# Side-chain swaps in a nanobody directed at an HPt domain-containing protein

The target was an HPt domain-containing protein from Saccharospirillum.

Target sequence: MTADQPDQHLDDAALTDLRDLLEDDFSDLIETFLGDARERYTELVALNQHPEPDAQTVRGTAHSFKGSCLNVGVTRLAQLCRRLEEMANADQLDSVDSLLADIGTELTEVERLLRSQYL

Starting nanobody, numbered sequentially along the chain: QVQLVESGGGLVQAGGSLRLSCAASGSIENFLALGWYRQAPGKQRELVAAIINRGFTKYADSVKGRFTISRDNAKNTVYLQMNSLKPGDTAVYYCNLFQYEGGRRNEYWGQGTQVTVSS

The two are predicted to dock like this:
């Protein structure tokens, strides 16, 4: 039995620990994460639309986005951000369109799940 | 394994200030929560303050407006600035960090530092 399955959206144990710790402030944590995530995604899309995308900036944004996801237990989105970081580090940005679409789709699903199950 | 060392405790008169430090032997950047707890003799350990993710903070009601938690990722250190100290703040103060990594909860505690507030 593996602890990391690719299709796991959320780490419910981590989210439950945060909810217990933060009590009434938990919803603010989740809303802050979702706002930051949308901002990061918008930034990545804009960077990828430049004629010569800045790989170093894409890598940095993907790294930060991955970190934010891991800190609240948003595991599948974190994995997608890791892949983007790796592709940016290898300067393979002309092949990231489908990965960015996957990140956008996963962010939408994460928001739906967080709002329905934790907010 | 991350080791945590608290410092900055001591004896102080009521109304005074102290700054506690918690130095980690490794990076604190990816922890889910960074926190300070305290335990007075004969009482249960209680949360004093915590930082989650991008600086989201939680404070016990008894310390709001007087204590400030902060962190310095470059120094791998978490701080607790304690102002307007009262005799009721007398306790051993503990640093706590935890994260989730592949479904596993990794949690670390320091050995504690004594804070004594005299009338």
């Amino acid at each position: 039995m593996t602890a990391d399955q690719p299709d796991q959206h959320l780490d419910d144990a981590a989210l439950t620990d945060l909810r217990d710790l933060l009590e009434d402030d938990f919803s603010d944590l989740i809303e802050t994460f979702l706002g930051d995530a949308r901002e990061r995604y918008t930034e990545l899309v804009a960077l990828n639309q430049h004629p010569e995308p800045d790989a170093q900036t894409v890598r940095g944004t993907a790294h930060s986005f991955k970190g934010s996801c891991l800190n609240v237990g948003v595991t599948r989105l974190a994995q997608l951000c890791r892949r983007l970081e790796e592709m940016a580090n290898a300067d393979q940005l002309d092949s990231v369109d489908s990965l960015l679409a996957d990140i956008g789709t996963e962010l939408t699903e994460v928001e739906r799940l967080l709002r329905s199950q934790y907010l | 394994q991350v080791q945590l060392v608290e410092s900055g405790g001591g004896l102080v008169q009521a109304g005074g200030s102290l700054r506690l430090s918690c130095a980690a032997s490794g990076s604190i950047e990816n922890f889910l929560a960074l926190g300070w707890y305290r335990q007075a003799p004969g009482k249960q350990r209680e949360l004093v303050a915590a930082i989650i993710n991008r600086g989201f903070t939680k404070y016990a009601d008894s310390v709001k407006g007087r204590f400030t938690i902060s962190r310095d990722n470059a120094k791998n250190t978490v701080y607790l600035q304690m102002n307007s100290l009262k005799p009721g703040d007398t306790a051993v103060y503990y640093c706590n960090l935890f994260q989730y990594e592949g479904g596993r909860r990794n949690e670390y505690w320091g050995q504690g530092t004594q804070v004594t507030v005299s009338s």

All structures and effects on binding reported here came from computation, and none was measured.

## 1. R105V

In the starting design, which was the first baseline, the binder's CDR3 residue Arg105 formed a salt bridge with target Asp17. With valine there, the design was expected to be a much weaker binder. No reliable pose emerged, possibly because the swap left this acidic part of the target without a positive partner.

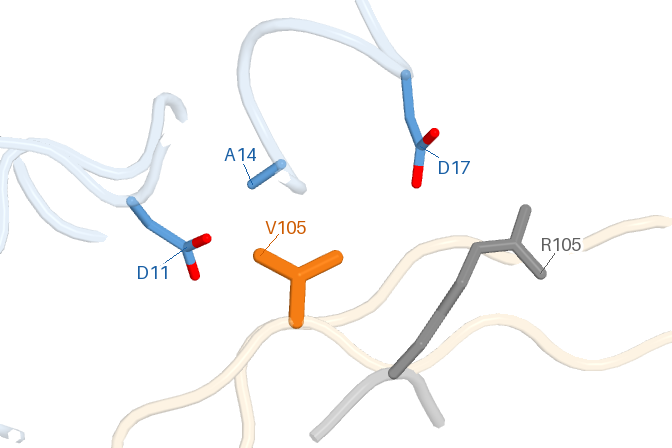
R105V near target Asp11, Ala14 and Asp17, with the old side chain gray, the new one orange and target residues blue. These views use one predicted model apiece and draw its polar contacts as dashes; the discussion ignores those that don't recur across predictions.

## 2. Y100F

Tyr100, also in CDR3, lay against target Ala13, Ala14 and Asp17 and hydrogen-bonded to Asp17. The swap was expected to give a much weaker binder, and its placement was uncertain. Phenylalanine lacks only the hydroxyl, so that hydrogen bond probably mattered in the starting arrangement.

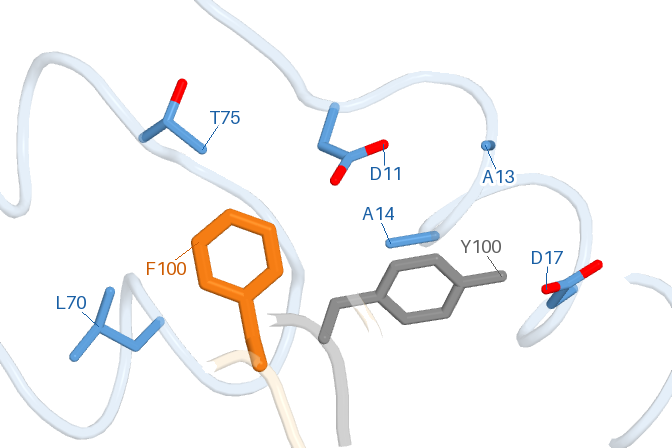
Y100F with target Asp11, Ala13, Ala14 and Asp17.

## 3. N30Y + N53S + F56I + R105V

In CDR1, Asn30 had no consistent target contact. In CDR2, Asn53 hydrogen-bonded to target Asn71, and Phe56 covered target Leu22, Asp28 and Leu29. Arg105 paired with target Asp17. A much weaker binder was expected, with no dependable pose. R105V had done as poorly alone, so little could be learned about the other swaps.

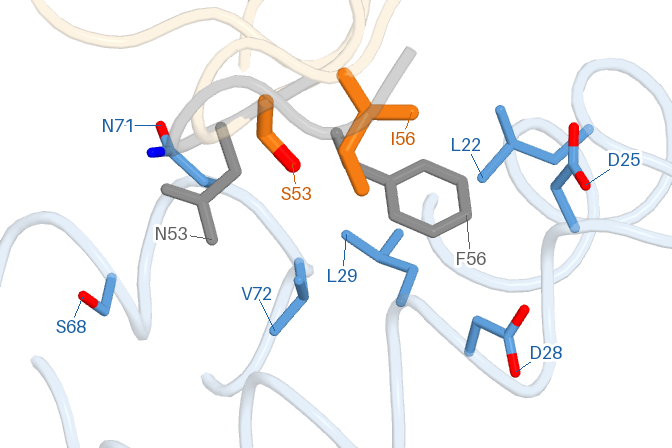
F56I and N53S beside target Leu22, Asp28, Leu29 and Asn71.

## 4. I52T + N53G

The binder's CDR2 residue Ile52 rested on target Leu18, Leu21 and Leu22, while Asn53 hydrogen-bonded to target Asn71. This design was expected to be a much stronger binder and became the baseline.

Thr52 lay on target Leu18, Leu22 and Leu29, and Gly53 only grazed Asn71. CDR1 engaged further: Glu29 hydrogen-bonded to target His63, Asn30 met target Leu70, and the Phe31 backbone bonded to target Asn71. Binder Leu47 and Lys58 lost their contacts with target Leu21 and Leu22, respectively. The smaller side chains may have let both loops settle differently, although neither swap was tested alone.

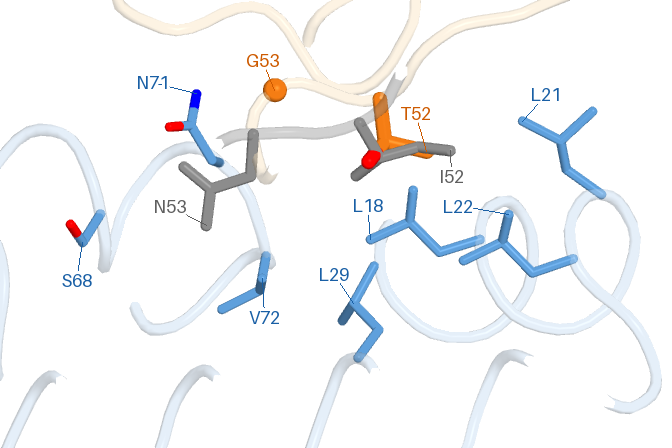
I52T and N53G among target Leu18, Leu21, Leu22, Leu29 and Asn71.

## 5. F56W + F98W + Y100L + R105M

Binder Phe56 sat on target Leu22, Asp28 and Leu29. In CDR3, Phe98 brushed target Asp17, while Tyr100 and Arg105 bonded to it. The combination was expected to be a much weaker binder and could not be placed reliably. Stripping Asp17 of its polar partners was a plausible cause, though the larger rings may also have fitted poorly.

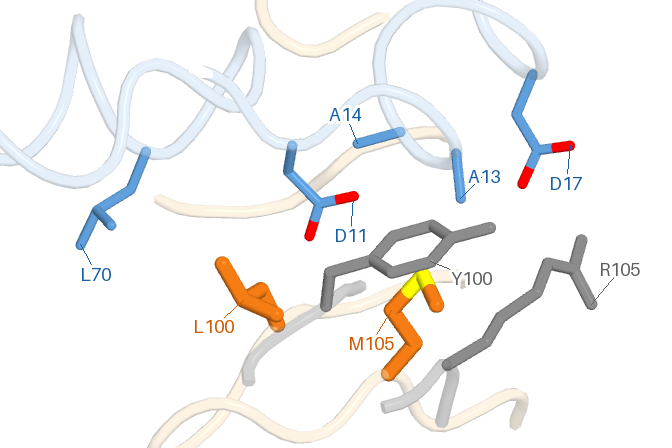
Y100L and R105M, overlaid on the earlier design's pose, near target Ala13, Ala14 and Asp17.

## 6. E29F + Y100L

The binder's Glu29 hydrogen-bonded to target His63 and, through its backbone, to Asn71. Tyr100 contacted target Ala13, Ala14 and Asp17. These swaps were expected to make a weaker binder. Phe29 scarcely reached His63 or Asn71, and Leu100 only skimmed target Asp11, Leu70 and Thr75. Arg105 lay closer against Asp17, but the exchange of hydrogen bonds for loose nonpolar contact probably outweighed that.

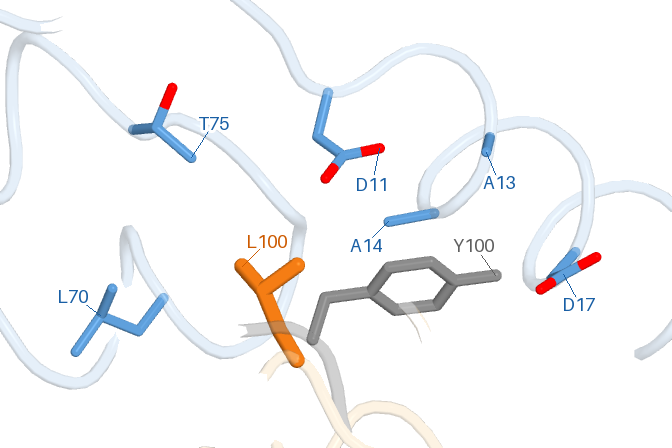
E29F's companion swap, Y100L, with target Asp11, Asp17, Leu70 and Thr75.

## 7. F31I + L32M + T52S + Y100F

In CDR1, Phe31 made a backbone hydrogen bond to target Asn71, and Leu32 touched target Ala14 and Asn71. Binder Thr52 lay on the target's leucines, and Tyr100 bonded to target Asp17. The result was expected to be a much weaker binder, without a settled pose. Losing the tyrosine hydroxyl may again have contributed, but no single swap could be blamed.

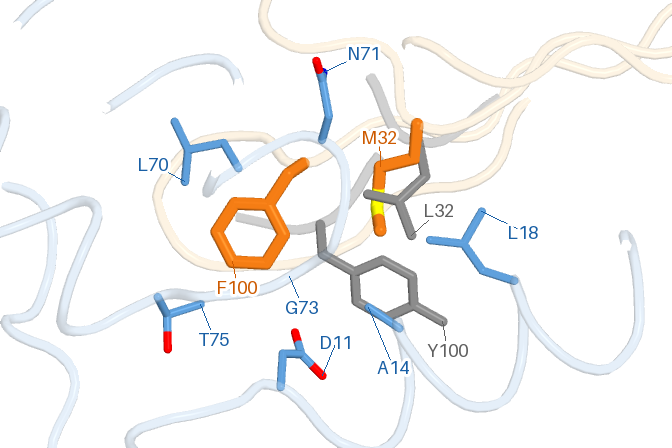
L32M and Y100F near target Ala14, Leu18, Leu70 and Asn71.

## 8. R105L

Binder Arg105 still formed its salt bridge with target Asp17. Leucine in its place was expected to yield a much weaker binder, and no trustworthy pose was found. As with valine, the likely problem was the removal of CDR3's charge pairing with nothing to replace it.

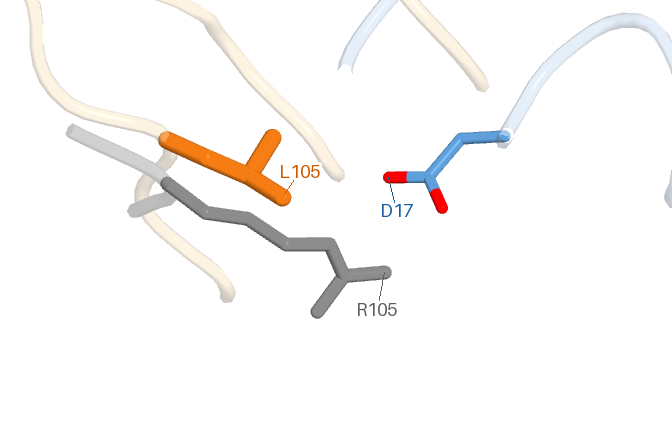
R105L, overlaid on the earlier design's pose, beside target Asp17.

## 9. Y100D

The binder's Tyr100 lay on target Ala13 and Ala14 and hydrogen-bonded to Asp17. Expected to be a much weaker binder, the aspartate design had no well-defined pose. It gave up the ring and put a negative charge near target Asp11 and Asp17, which probably repelled it.

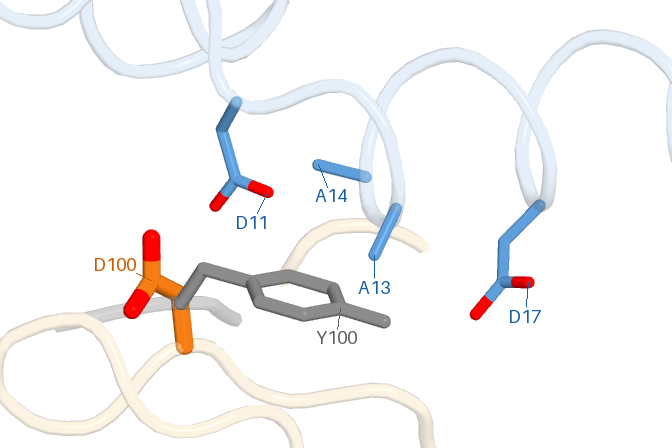
Y100D with target Asp11, Ala13, Ala14 and Asp17.

## 10. T52V + R54A + Y100F + R105L

Binder Thr52 rested on target Leu18, Leu22 and Leu29. Arg54, in CDR2, lay along target Leu29, Asn71 and Val72, hydrogen-bonded to Ser68 and formed a salt bridge with Asp36. Tyr100 and Arg105 both engaged target Asp17. The design was expected to be a much weaker binder, and its position remained unresolved. Both Asp17 and Asp36 had lost their partners, which may explain the result.

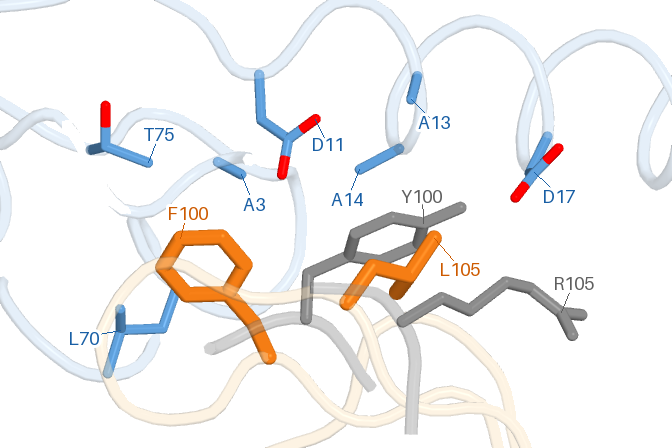
Y100F and R105L near target Asp11, Ala14 and Asp17.

## 11. G103L

Gly103, in the binder's CDR3, made no lasting contact with the target. With leucine there, a stronger binder was expected, and the swap was carried into the baseline.

Leu103 reached target Pro6 and Gln79, probably helping by burying surface that glycine could not cover. Its neighbours also shifted. Arg105 moved its salt bridge from target Asp17 to Asp11, while Tyr100 now hydrogen-bonded to Asp11 and lay against target Leu70, Gly73 and Thr75.

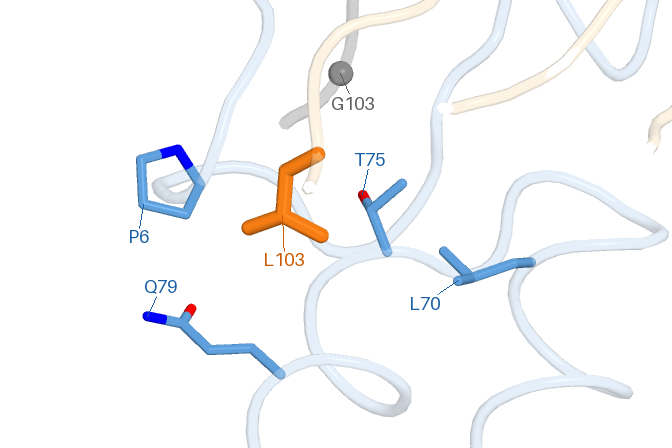
G103L, with the old binder overlaid on the new pose, near target Pro6, Leu70, Thr75 and Gln79.

## 12. L32W + G53L + G102R + L103V

Binder Leu32 contacted target Ala14, Asn71 and Val72, and Gly53 lay just within reach of Asn71. In CDR3, Gly102 grazed target Leu70, and Leu103 met Pro6 and Gln79. Together the swaps were expected to produce a much weaker binder, with no credible pose. Added bulk around target Leu70 and Asn71 may have crowded the interface, but the effects were not separated.

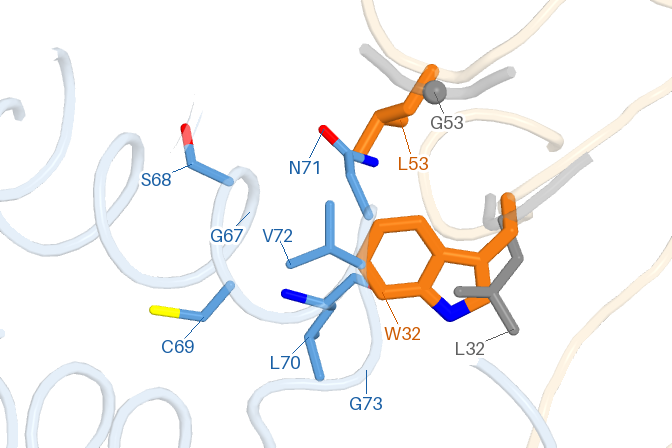
L32W and G53L, overlaid on the earlier design's pose, beside target Leu70, Asn71 and Val72.

## 13. L32Q

The binder's Leu32 sat against target Ala14, Asn71 and Val72. The glutamine design was expected to be a much weaker binder.

Gln32 hydrogen-bonded to the backbone of target Ala14 and touched Leu18 and Asn71. Binder Lys58 and Arg105 regained target Leu22 and Asp17, respectively, but Arg54 left target Leu29 and Val72, and Tyr100 left Gly73. Burying an amide in a largely nonpolar site probably cost more than the new bonds returned.

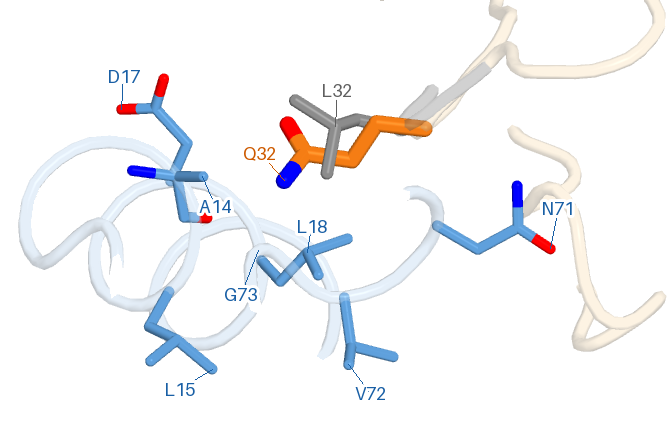
L32Q among target Ala14, Leu18, Asn71 and Val72.

## 14. N30T

Asn30 in CDR1 leaned on target Leu70. With threonine, the design was expected to be about as strong a binder as the baseline, which was kept. Thr30 touched target Gly67 instead, and binder Leu32, Phe98 and Arg105 lost some packing. The position apparently accepted either small polar side chain.

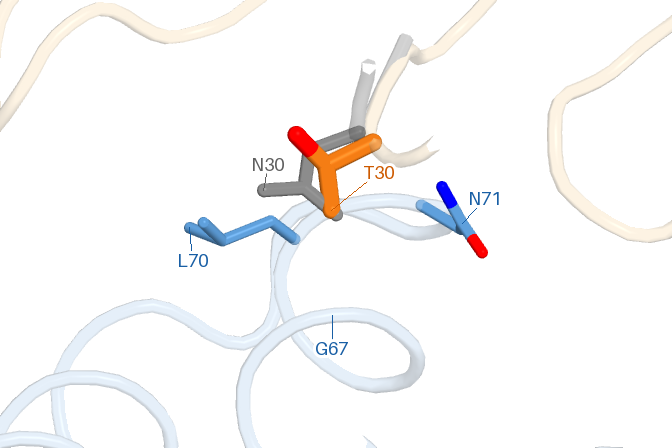
N30T with target Gly67, Leu70 and Asn71.

## 15. F31V + F56Y + Y100L + R105Y

Binder Phe31 bonded through its backbone to target Asn71, and Phe56 covered target Leu22, Asp28 and Leu29. Tyr100 hydrogen-bonded to target Asp11 and lay on Leu70, Gly73 and Thr75, while Arg105 paired with Asp11 and touched Ala14. A much weaker binder was expected, and no convincing pose formed. The simultaneous loss of the ring at 100 and the charge at 105 was one possible reason.

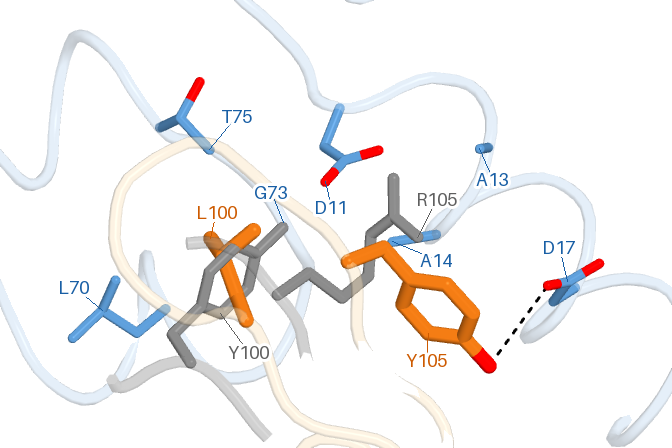
R105Y and Y100L near target Asp11, Ala14, Leu70 and Thr75.

## 16. Y100Q

The ring of binder Tyr100 lay against target Asp11, Leu70, Gly73 and Thr75, with a hydrogen bond to Asp11. This swap was expected to leave a weaker binder. Gln100 made only glancing contact with the site. Arg105 regained target Asp17, but Leu103 slipped off target Gln79 and Leu32 off Asn71. A flexible amide seemed a poor substitute for a flat ring here.

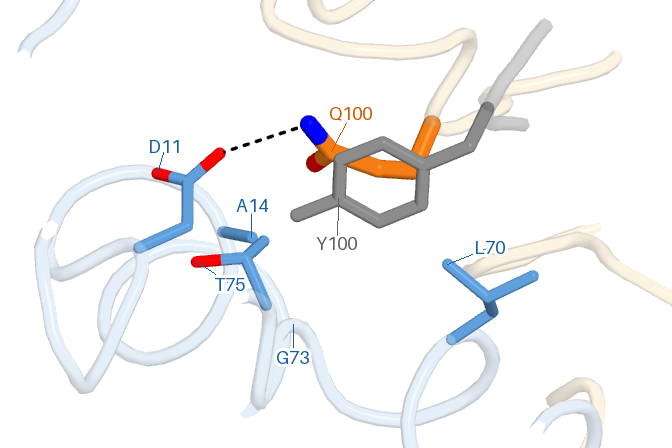
Y100Q with target Asp11, Leu70, Gly73 and Thr75.

## 17. A33I

The binder's Ala33, in CDR1, only just reached target Leu21. The isoleucine design was expected to be a stronger binder and replaced the baseline.

Ile33 nestled against target Asp17, Leu18 and Leu21, probably filling a hydrophobic gap that alanine had left open. Binder Leu32 traded target Asn71 for Leu18, Arg54 gained target Phe33, and Phe56 gained target Asp25, while Phe98 eased away from Asp17.

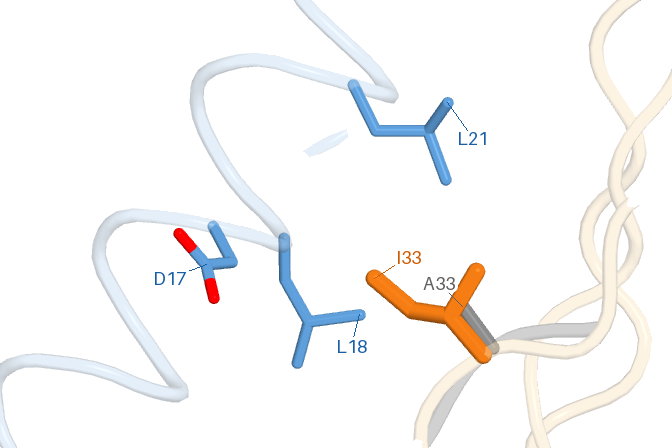
A33I beside target Asp17, Leu18 and Leu21.

## 18. R54A + F98K + Y100F + R105L

Binder Arg54 bonded to target Asp36 and Ser68 and lay along Leu29, Phe33, Asn71 and Val72. Phe98 brushed target Asp17, while Tyr100 and Arg105 both bonded to target Asp11. The design was expected to be a stronger binder, and all four swaps were retained.

Lys98 formed a salt bridge with target Asp17. Phe100 kept the ring's packing and added target Ala14, which Leu105 also touched. Ala54 contacted only target Leu29. The Gly53 backbone gained a hydrogen bond to target Asn71, while Glu29 lost its bond to target His63.

R54A, Y100F and R105L had all appeared in design 10, which had the opposite outcome. Lys98 may have supplied the charge missing there. However, that design also carried T52V and lacked Leu103 and Ile33, so the lysine's contribution was not isolated.

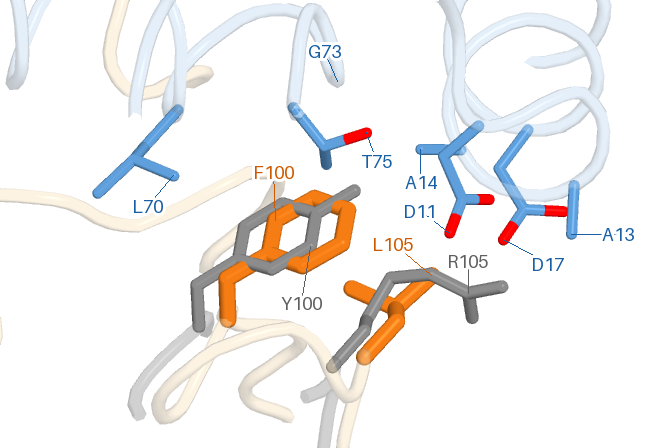
Y100F and R105L with target Asp11, Ala14, Asp17, Leu70 and Thr75.

## 19. F100H

Binder Phe100 lay on target Asp11, Ala14, Leu70, Gly73 and Thr75. Histidine was expected to make neither a stronger nor a weaker binder, and the baseline stood. His100 hydrogen-bonded to Asp11 and touched Thr75, and binder Glu29 recovered its bond to target His63. The polar gains appeared to offset the reduced packing.

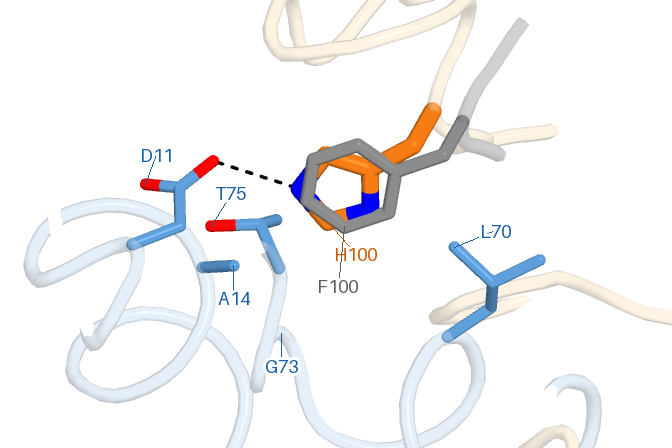
F100H near target Asp11, Ala14, Leu70 and Thr75.

## Final design and the target's preferences

The best was design 18, carrying A33I + I52T + N53G + R54A + F98K + Y100F + G103L + R105L. Its modelled interface was confident, and it was expected to be a much stronger binder than the starting nanobody.

Final sequence: QVQLVESGGGLVQAGGSLRLSCAASGSIENFLILGWYRQAPGKQRELVAAITGAGFTKYADSVKGRFTISRDNAKNTVYLQMNSLKPGDTAVYYCNLKQFEGLRLNEYWGQGTQVTVSS

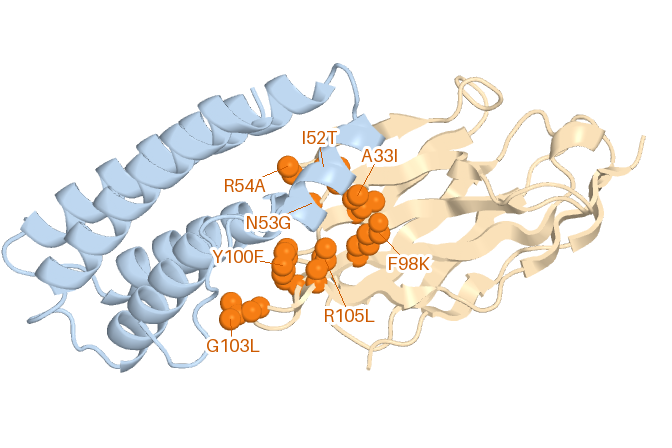
The final complex, with the target pale blue, the binder pale orange and side chains that differ from the start as orange spheres.

The predictions favored hydrophobic cover for the target's helical Leu18, Leu21, Leu22 and Leu29. Binder Leu32, Ile33 and Phe56 supplied much of it, along with Thr52, Ala50 and framework Leu47. Single swaps supported leucine over glutamine at binder position 32 and isoleucine over alanine at 33. Small residues at 52 and 53 were favored as a pair, with the Gly53 backbone ultimately bonding to target Asn71.

In CDR3, the predictions favored a ring at 100 against target Asp11 and Thr75, a leucine at 103 reaching target Pro6 and Gln79, and a positive side chain facing target Asp11 or Asp17. Either Arg105 or Lys98 provided that charge, and the hydroxyl at 100 was dispensable in the final setting.

The computed results argued against leaving that acidic patch without a positive partner, placing aspartate or a ringless side chain at binder position 100, or burying an amide at 32. Less certainly, they also disfavored added bulk against target Leu70 and Asn71.